Reshaping a minibinder against the type VI secretion protein VasI

The binder covers an exposed strand near the N-terminus of VasI, a type VI secretion system protein from Gemmobacter, along with the adjoining sheet face, part of a helix and several charged loops.

Target sequence: MTDTMSHWVAANSESAVKCNDHSRAKPMVMMISCYENTTSITIEGEGCFFSKYWGKVEYRLDDQPMKTVRMTESNDNRALGLWSGKQSIPFVKSLLGATKIRLRILPVNEDSIETTFNLTGLSDALAPVRKACGW

Starting minibinder, 74 residues: GNIYILEWAPKGGAIRVVPAGSNAPVARLSDLSREELEEKLELLEEIEPDAAYHLRRIPRAMMKAVREQLKELQ

The two are predicted to dock like this:
């Protein structure tokens, strides 16, 4: 053993999304990971550039009331996410009983981006991530 | 939508790319056949298709390693 294993779960969104007028429409990707005892959850899509003004995310799990979470952008602006276990683990745990999440990303003074992920099978798929990060 | 499991340790070439529900274990890149490597590329392309992407993003780093291994089988 000479290097640290990273553990990831990736899900494609159910519908294609265009993040800008010049990108092709493609499913977004939600990724949940464990690396070096740190759990993260991220959302990314083709052509998406997430600035500091894109942090408000509304979501609905199945038929539950709408909720809000604030995410932050990656250093290269290609992903929006929760980057520490303190934020990411409670959020991911809240997904484990649901079959669907509808997301709305709300930039300040810009059109929102909406997409849906099927969460069926997510709980079982996360077993390696949960084991590796201790939750 | 599809759910995938990825596990990656770059120095040893330890890789797992599978659809959720699969029991296939982590393998070393050097132990995989050309066909198995090509199957891994197909799955990784579903997760991270043609978008411009830094090599440190995991699907792209895995795709690069798989492509390098395929070159060594030539």
């Amino acid at each position: 053993m000479t290097d640290t294993m990273s553990h990831w779960v990736a899900a494609n969104s159910e519908s294609a999304v265009k993040c800008n007028d010049h990108s092709r429409a493609k499913p977004m990707v939600m990724m949940i990971s464990c690396y070096e005892n740190t759990t993260s959850i991220t959302i990314e899509g083709e052509g998406c550039f997430f600035s500091k003004y894109w942090g408000k995310v509304e979501y609905r799990l199945d038929d539950q009331p709408m909720k809000t979470v604030r995410m932050t952008e990656s250093n290269d602006n290609r992903a929006l996410g929760l980057w520490s276990g303190k934020q990411s683990i409670p959020f991911v745990k809240s997904l484990l009983g649901a079959t669907k999440i509808r997301l709305r990303i709300l930039p300040v003074n810009e059109d929102s981006i909406e997409t849906t992920f099927n969460l069926t099978g997510l709980s079982d798929a996360l077993a390696p991530v949960r084991k590796a990060c201790g939750w | 939508g599809n759910i995938y499991i990825l596990e990656w340790a770059p120095k040893g070439g330890a890789i797992r790319v599978v659809p959720a529900g699969s029991n296939a274990p982590v393998a070393r890149l050097s132990d995989l056949s050309r066909e198995e490597l090509e199957e891994k590329l197909e799955l990784l392309e579903e997760i991270e298709p043609d978008a411009a992407y830094h090599l440190r993003r995991i699907p792209r780093a895995m795709m690069k390693a798989v492509r390098e291994q395929l070159k060594e089988l030539q």

Every structure and every shift in binding described here comes from a computer model judging predicted interfaces, with nothing measured.

At the start, the binder's first strand pairs backbone to backbone with target Ser6, Trp8, Ala10 and Asn12, while its second helix reaches target Met31 and Asp76. Each variant is made from, and compared with, the best design so far, called the parent sequence.

Changing Trp8 to Phe, Lys40 to Arg and Pro49 to Glu in the binder leaves predicted binding about the same. Phe8 keeps the strand pairing with target Ser6, Glu49 gains a backbone hydrogen bond to target Lys26, and Arg40 makes no lasting contact. Elsewhere, binder Ala51 and Ala52 gain contacts while Arg56 loses its salt bridge to target Asp76. The parent sequence stays.

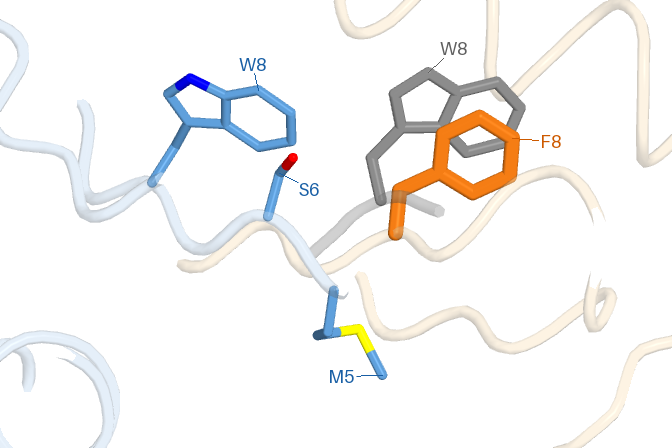
Binder Trp8 to Phe beside target Met5, Ser6 and Trp8, with the old side chain gray, the new one orange and target residues blue. These views use one predicted model apiece and draw its polar contacts as dashes; the text goes by what most predictions agree on, which may be fewer bonds.

Changing Trp8 to Phe, Glu42 to Ser and Pro49 to Glu is predicted to strengthen binding, and this variant becomes the parent sequence. Its contacts shift just as in the previous variant. The two differ only at binder positions 40 and 42, neither in steady contact with VasI, so the contacts do not explain the gain.

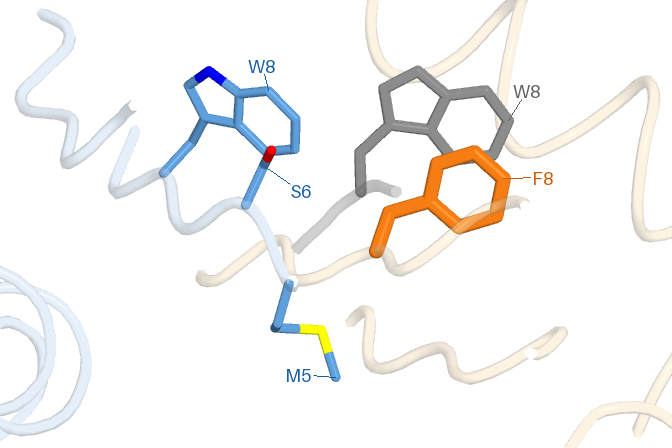
Binder Trp8 to Phe near target Met5, Ser6 and Trp8.

Together, Ile3 to Leu, Tyr4 to Phe and Phe8 to Leu are predicted to weaken binding. All lie in the first strand, and positions 4 and 8 keep their backbone pairing. Leu3 leaves target Leu119 and spreads over Val9, Ala11, Gly121 and Leu122. Touching more residues need not mean fitting better, though no single change can be blamed.

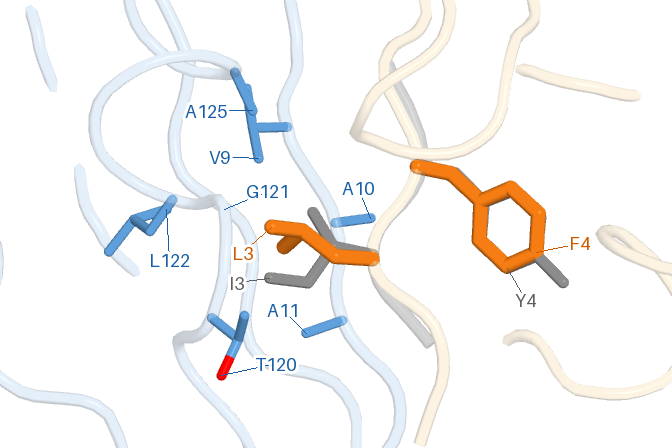
Ile3 to Leu and Tyr4 to Phe by target Val9, Ala10, Ala11 and Leu122.

Arg56 to Ile, in the second helix, weakens predicted binding. Arginine forms a salt bridge with target Glu46, despite the like charge of nearby Lys26, whereas isoleucine rests against target Met31. Binder Ala52 also loses its packing on target Glu44, suggesting that the new arrangement unsettles the preceding loop.

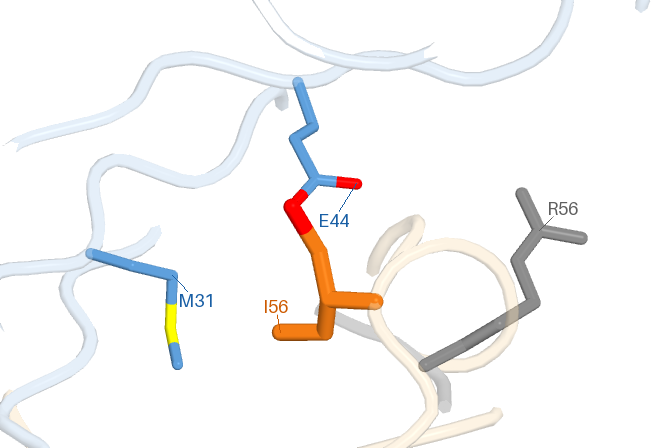
Arg56 to Ile near target Met31 and Glu44, with the old binder overlaid on the new pose.

On its own, Lys40 to Arg makes no appreciable difference to predicted binding. This first-helix position keeps its positive charge, and neither side chain engages the target.

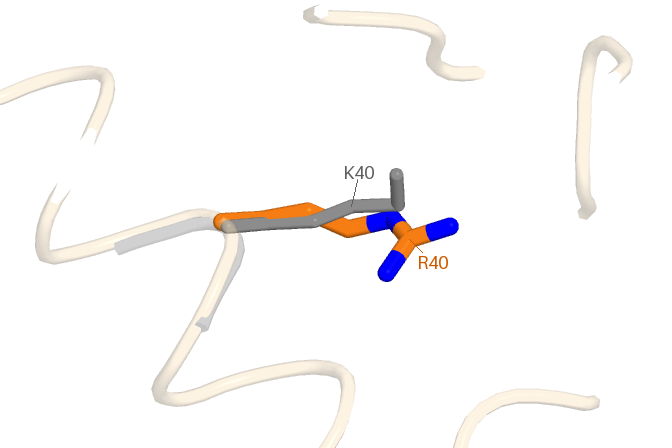
Lys40 to Arg, with no target residue close enough to draw.

The combination of Ala20 to Thr, Ala52 to Arg and Leu55 to Ile is predicted to weaken binding greatly. Leu55 lies across target Ala10, Val29 and Met31, a hydrophobic patch that isoleucine abandons for Glu44. Arg52 forms a salt bridge to target Glu46 but approaches the positive Arg24 and Lys26, while Thr20 hydrogen-bonds to the backbone of target Gly121. Lost packing and charge repulsion are both plausible causes.

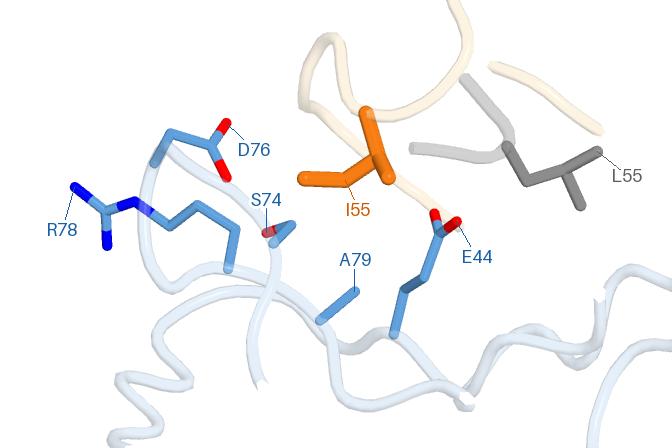
Leu55 to Ile near target Glu44, Asp76 and Arg78, with the old binder overlaid on the new pose.

With Leu6 to Val, Ala14 to Arg and Arg56 to Gln, modelled binding is much weaker. The shorter Val6 still touches target Trp8, and Arg14 gains a salt bridge to target Asp3. Gln56 trades target Glu46 for Met31, as isoleucine did. The whole binder shifts, and its Ala51, Ala52 and His54 lose contacts, which may outweigh the new charge pair.

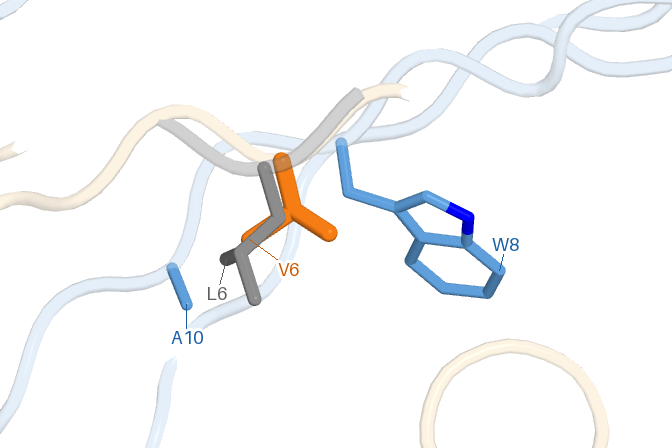
Leu6 to Val beside target Trp8 and Ala10.

Leu6 to Ala, Ala51 to Ile and Ala52 to Gly sharply weaken predicted binding. Ala6 offers target Trp8 less hydrophobic surface, position 51 loses its backbone hydrogen bond to target Lys26, and Gly52 only grazes target Glu44. The cost could arise in the strand, the loop or both.

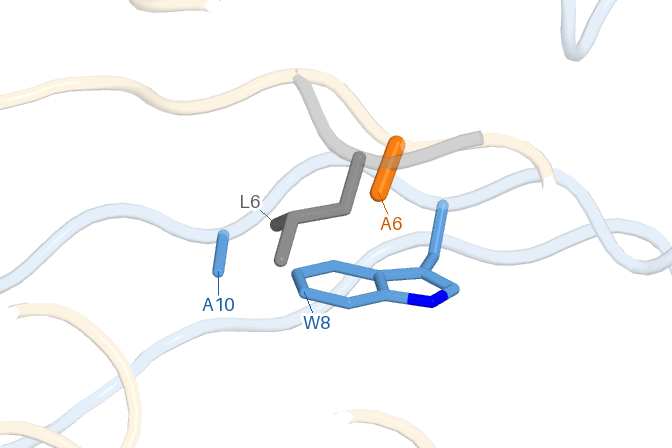
Leu6 to Ala beside target Trp8 and Ala10.

Pro59 to Val is predicted to strengthen binding and joins the parent sequence. Neither residue holds a contact with VasI in this comparison, but binder His54 now packs against target Asp76. Proline lacks a backbone amide hydrogen and constrains helices, so replacing it may let the second helix settle better.

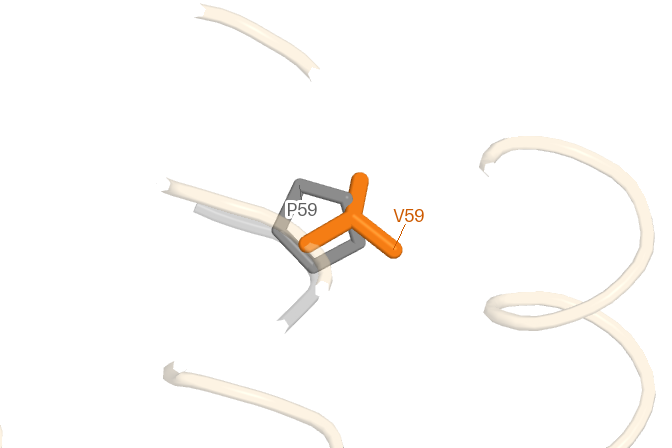
Pro59 to Val, with no target residue near enough to show.

After Glu49 to Leu, predicted binding is essentially unchanged, and glutamate stays. Both residues merely brush target Lys26, suggesting that a negative charge matters little here.

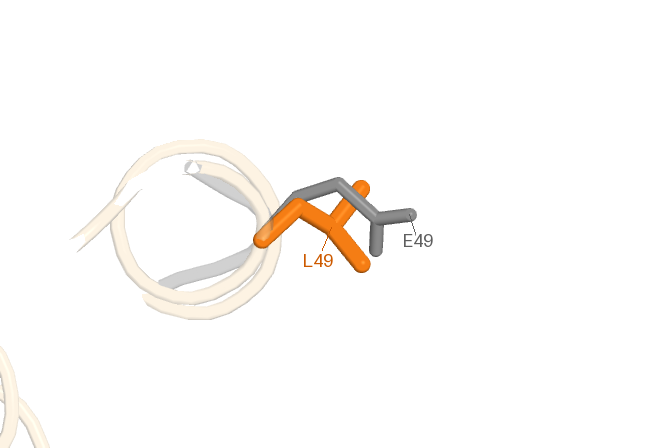
Glu49 to Leu, with no target residue within drawing range.

A variant with Ile3 to Leu, Ala9 to Asn and Leu55 to Gly is expected to bind more weakly. Leu3 again leaves target Leu119, and Asn9 adds a hydrogen bond to the backbone of target Asp3. Gly55 keeps its backbone bond to target Glu44 but has no side chain to cover Ala10, Val29 and Met31, a likely contributor to the loss.

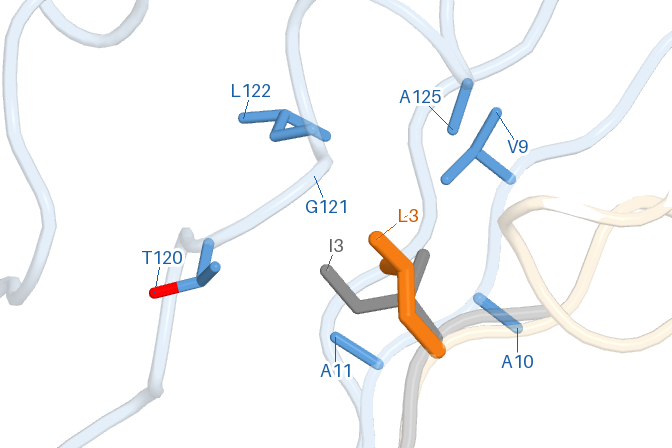
Ile3 to Leu among target Val9, Ala11, Leu122 and Ala125.

Leu6 to Lys is predicted to weaken binding severely. The backbone still pairs with target Trp8, but the packing against that residue disappears, as does the pairing of binder Asn2 with target Asn12. Because this change stands alone, it is good evidence that the aromatic ring favors a hydrophobic neighbor like leucine over a charged one.

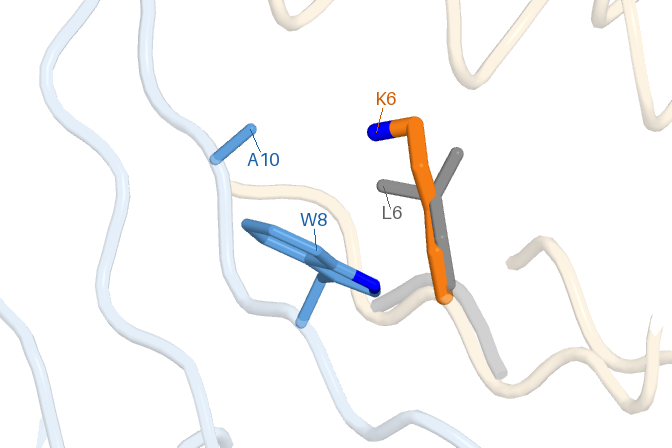
Leu6 to Lys beside target Trp8 and Ala10.

Ala24 to Val has little effect on modelled binding and is not kept. Neither residue at this loop position makes lasting contact with VasI.

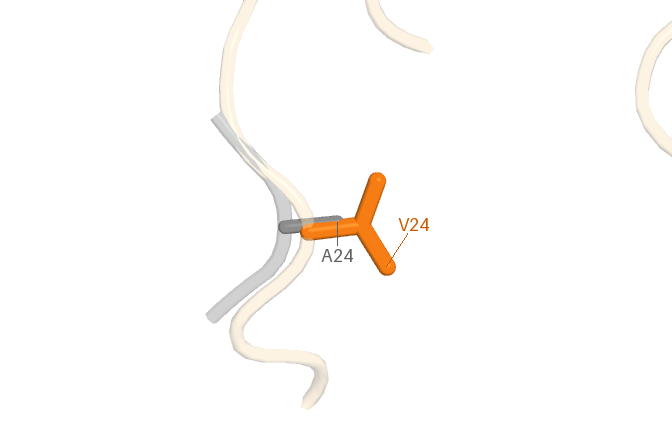
Ala24 to Val, with no target residue close enough to draw.

Combining Lys11 to Tyr, Ala51 to Val and Tyr53 to Glu brings a large predicted weakening. Tyr11 preserves the contacts with target Asp3, but Val51 loses the backbone bond to target Lys26. Tyr53 packs against target Glu46 and Arg78 and hydrogen-bonds to the Gly47 backbone, whereas glutamate keeps only Arg78 and brings negative charge near acidic residues. Positions 51 and 53 are therefore the likelier causes.

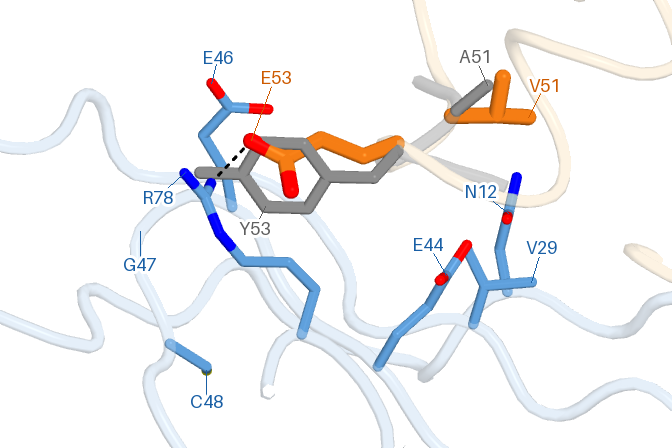
Tyr53 to Glu and Ala51 to Val near target Val29, Glu46, Gly47 and Arg78.

Gly1 to Ser, Glu49 to Pro and Val59 to Pro make predicted binding far weaker. Ser1 has no stable partner. With both original prolines back, the binder shifts: Pro59 meets target Met31, while binder residues 50 to 52 lose their hold on target Pro27, Lys26 and Glu44. The prolines probably act through backbone shape, although their effects are not separated here.

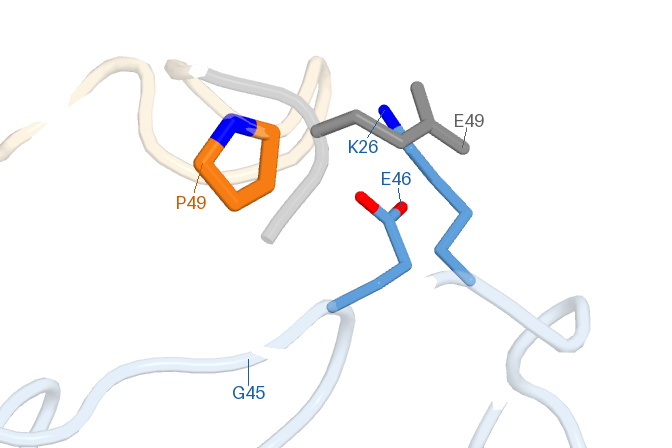
Glu49 to Pro near target Lys26, Gly45 and Glu46, with the old binder overlaid on the new pose.

Pro10 to Tyr is predicted to be roughly neutral and is set aside. Proline skims target Asp3 and Thr4, while tyrosine reaches target Trp8. Binder Lys11 stops packing against Asp3, perhaps cancelling that gain.

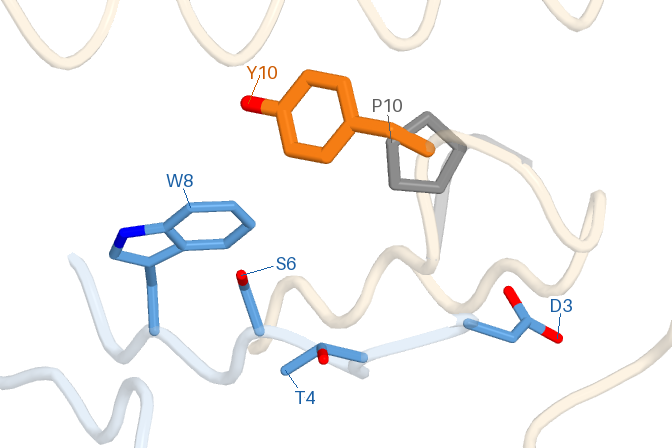
Pro10 to Tyr near target Asp3, Thr4 and Trp8.

With Glu49 to Tyr, Ala52 to Ser and Arg56 to Tyr, computed binding holds level, and the parent sequence stays. Tyr49 engages target Arg24, and the small Ser52 hydrogen-bonds to target Glu44. Tyr56 gives up the salt bridge to target Glu46 without moving onto Met31, so that bridge appears either dispensable or offset by the new contacts.

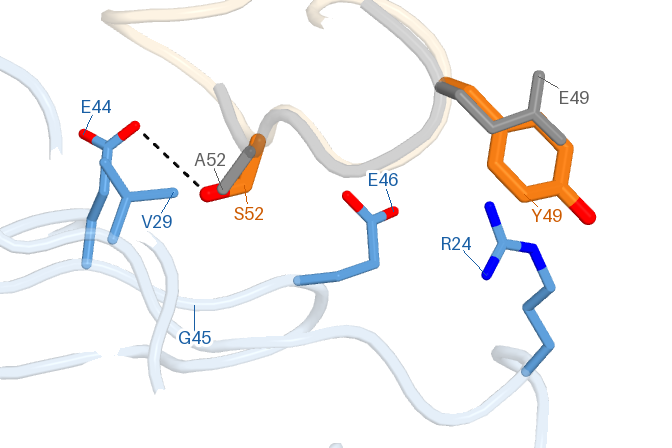
Ala52 to Ser and Glu49 to Tyr by target Arg24, Glu44 and Glu46.

Gly1 to Ala, Lys11 to Arg and Ala14 to Met neither strengthen nor weaken predicted binding noticeably, and are not carried forward. Ala1 finds no steady partner, Arg11 meets target Asp3 as lysine does, and Met14 adds packing on target Met5 with no net benefit.

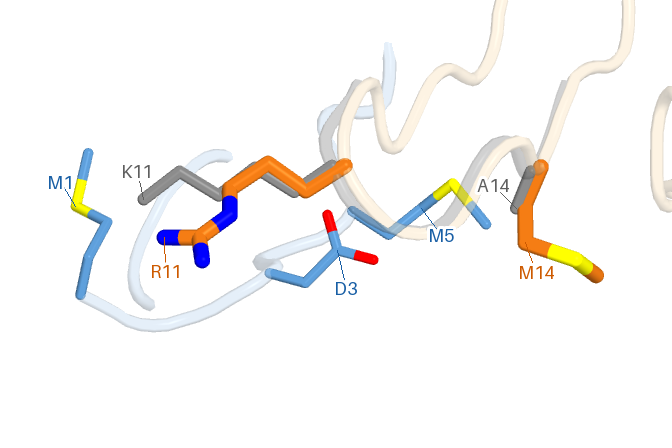
Lys11 to Arg and Ala14 to Met near target Met1, Asp3 and Met5.

The best design overall carries Trp8 to Phe, Glu42 to Ser, Pro49 to Glu and Pro59 to Val, and is predicted to bind far more strongly than the starting design.

Final sequence: GNIYILEFAPKGGAIRVVPAGSNAPVARLSDLSREELEEKLSLLEEIEEDAAYHLRRIVRAMMKAVREQLKELQ

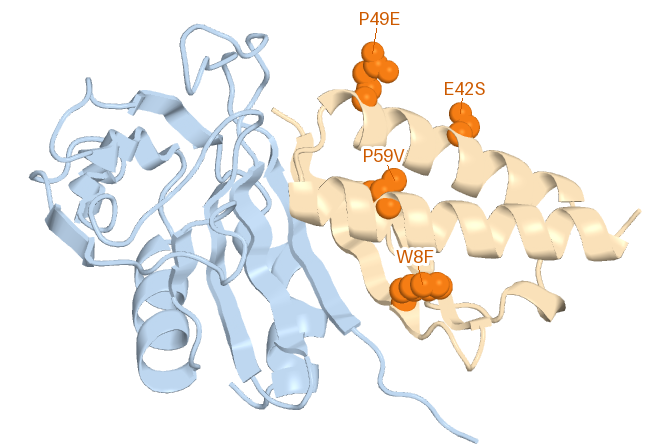
The final complex, with the target pale blue, the binder pale orange and side chains that differ from the start as orange spheres.

Against VasI, the predictions favor a binder with two anchors. One is a strand whose positions 2, 4, 6 and 8 pair with the target backbone, with hydrophobic Leu6 and Phe8 against target Trp8, and Ile3 against target Leu119 and Leu122. The other is the loop and helix around positions 50 to 58. There, small residues at 51 and 52 sit close to target Lys26 and Glu44, aromatic Tyr53 and His54 combine packing with hydrogen bonds, Leu55 and Ile58 cover the hydrophobic sheet face, and Arg56 and Arg57 meet target Glu46 and Asp76.

The predictions disfavor lysine at binder position 6, isoleucine at 56 and proline at 59. Combined changes also argue, less firmly, against shrinking Leu6, replacing Ile3 or Leu55, branched side chains at 51, arginine at 52, glutamate at 53 and proline at 49.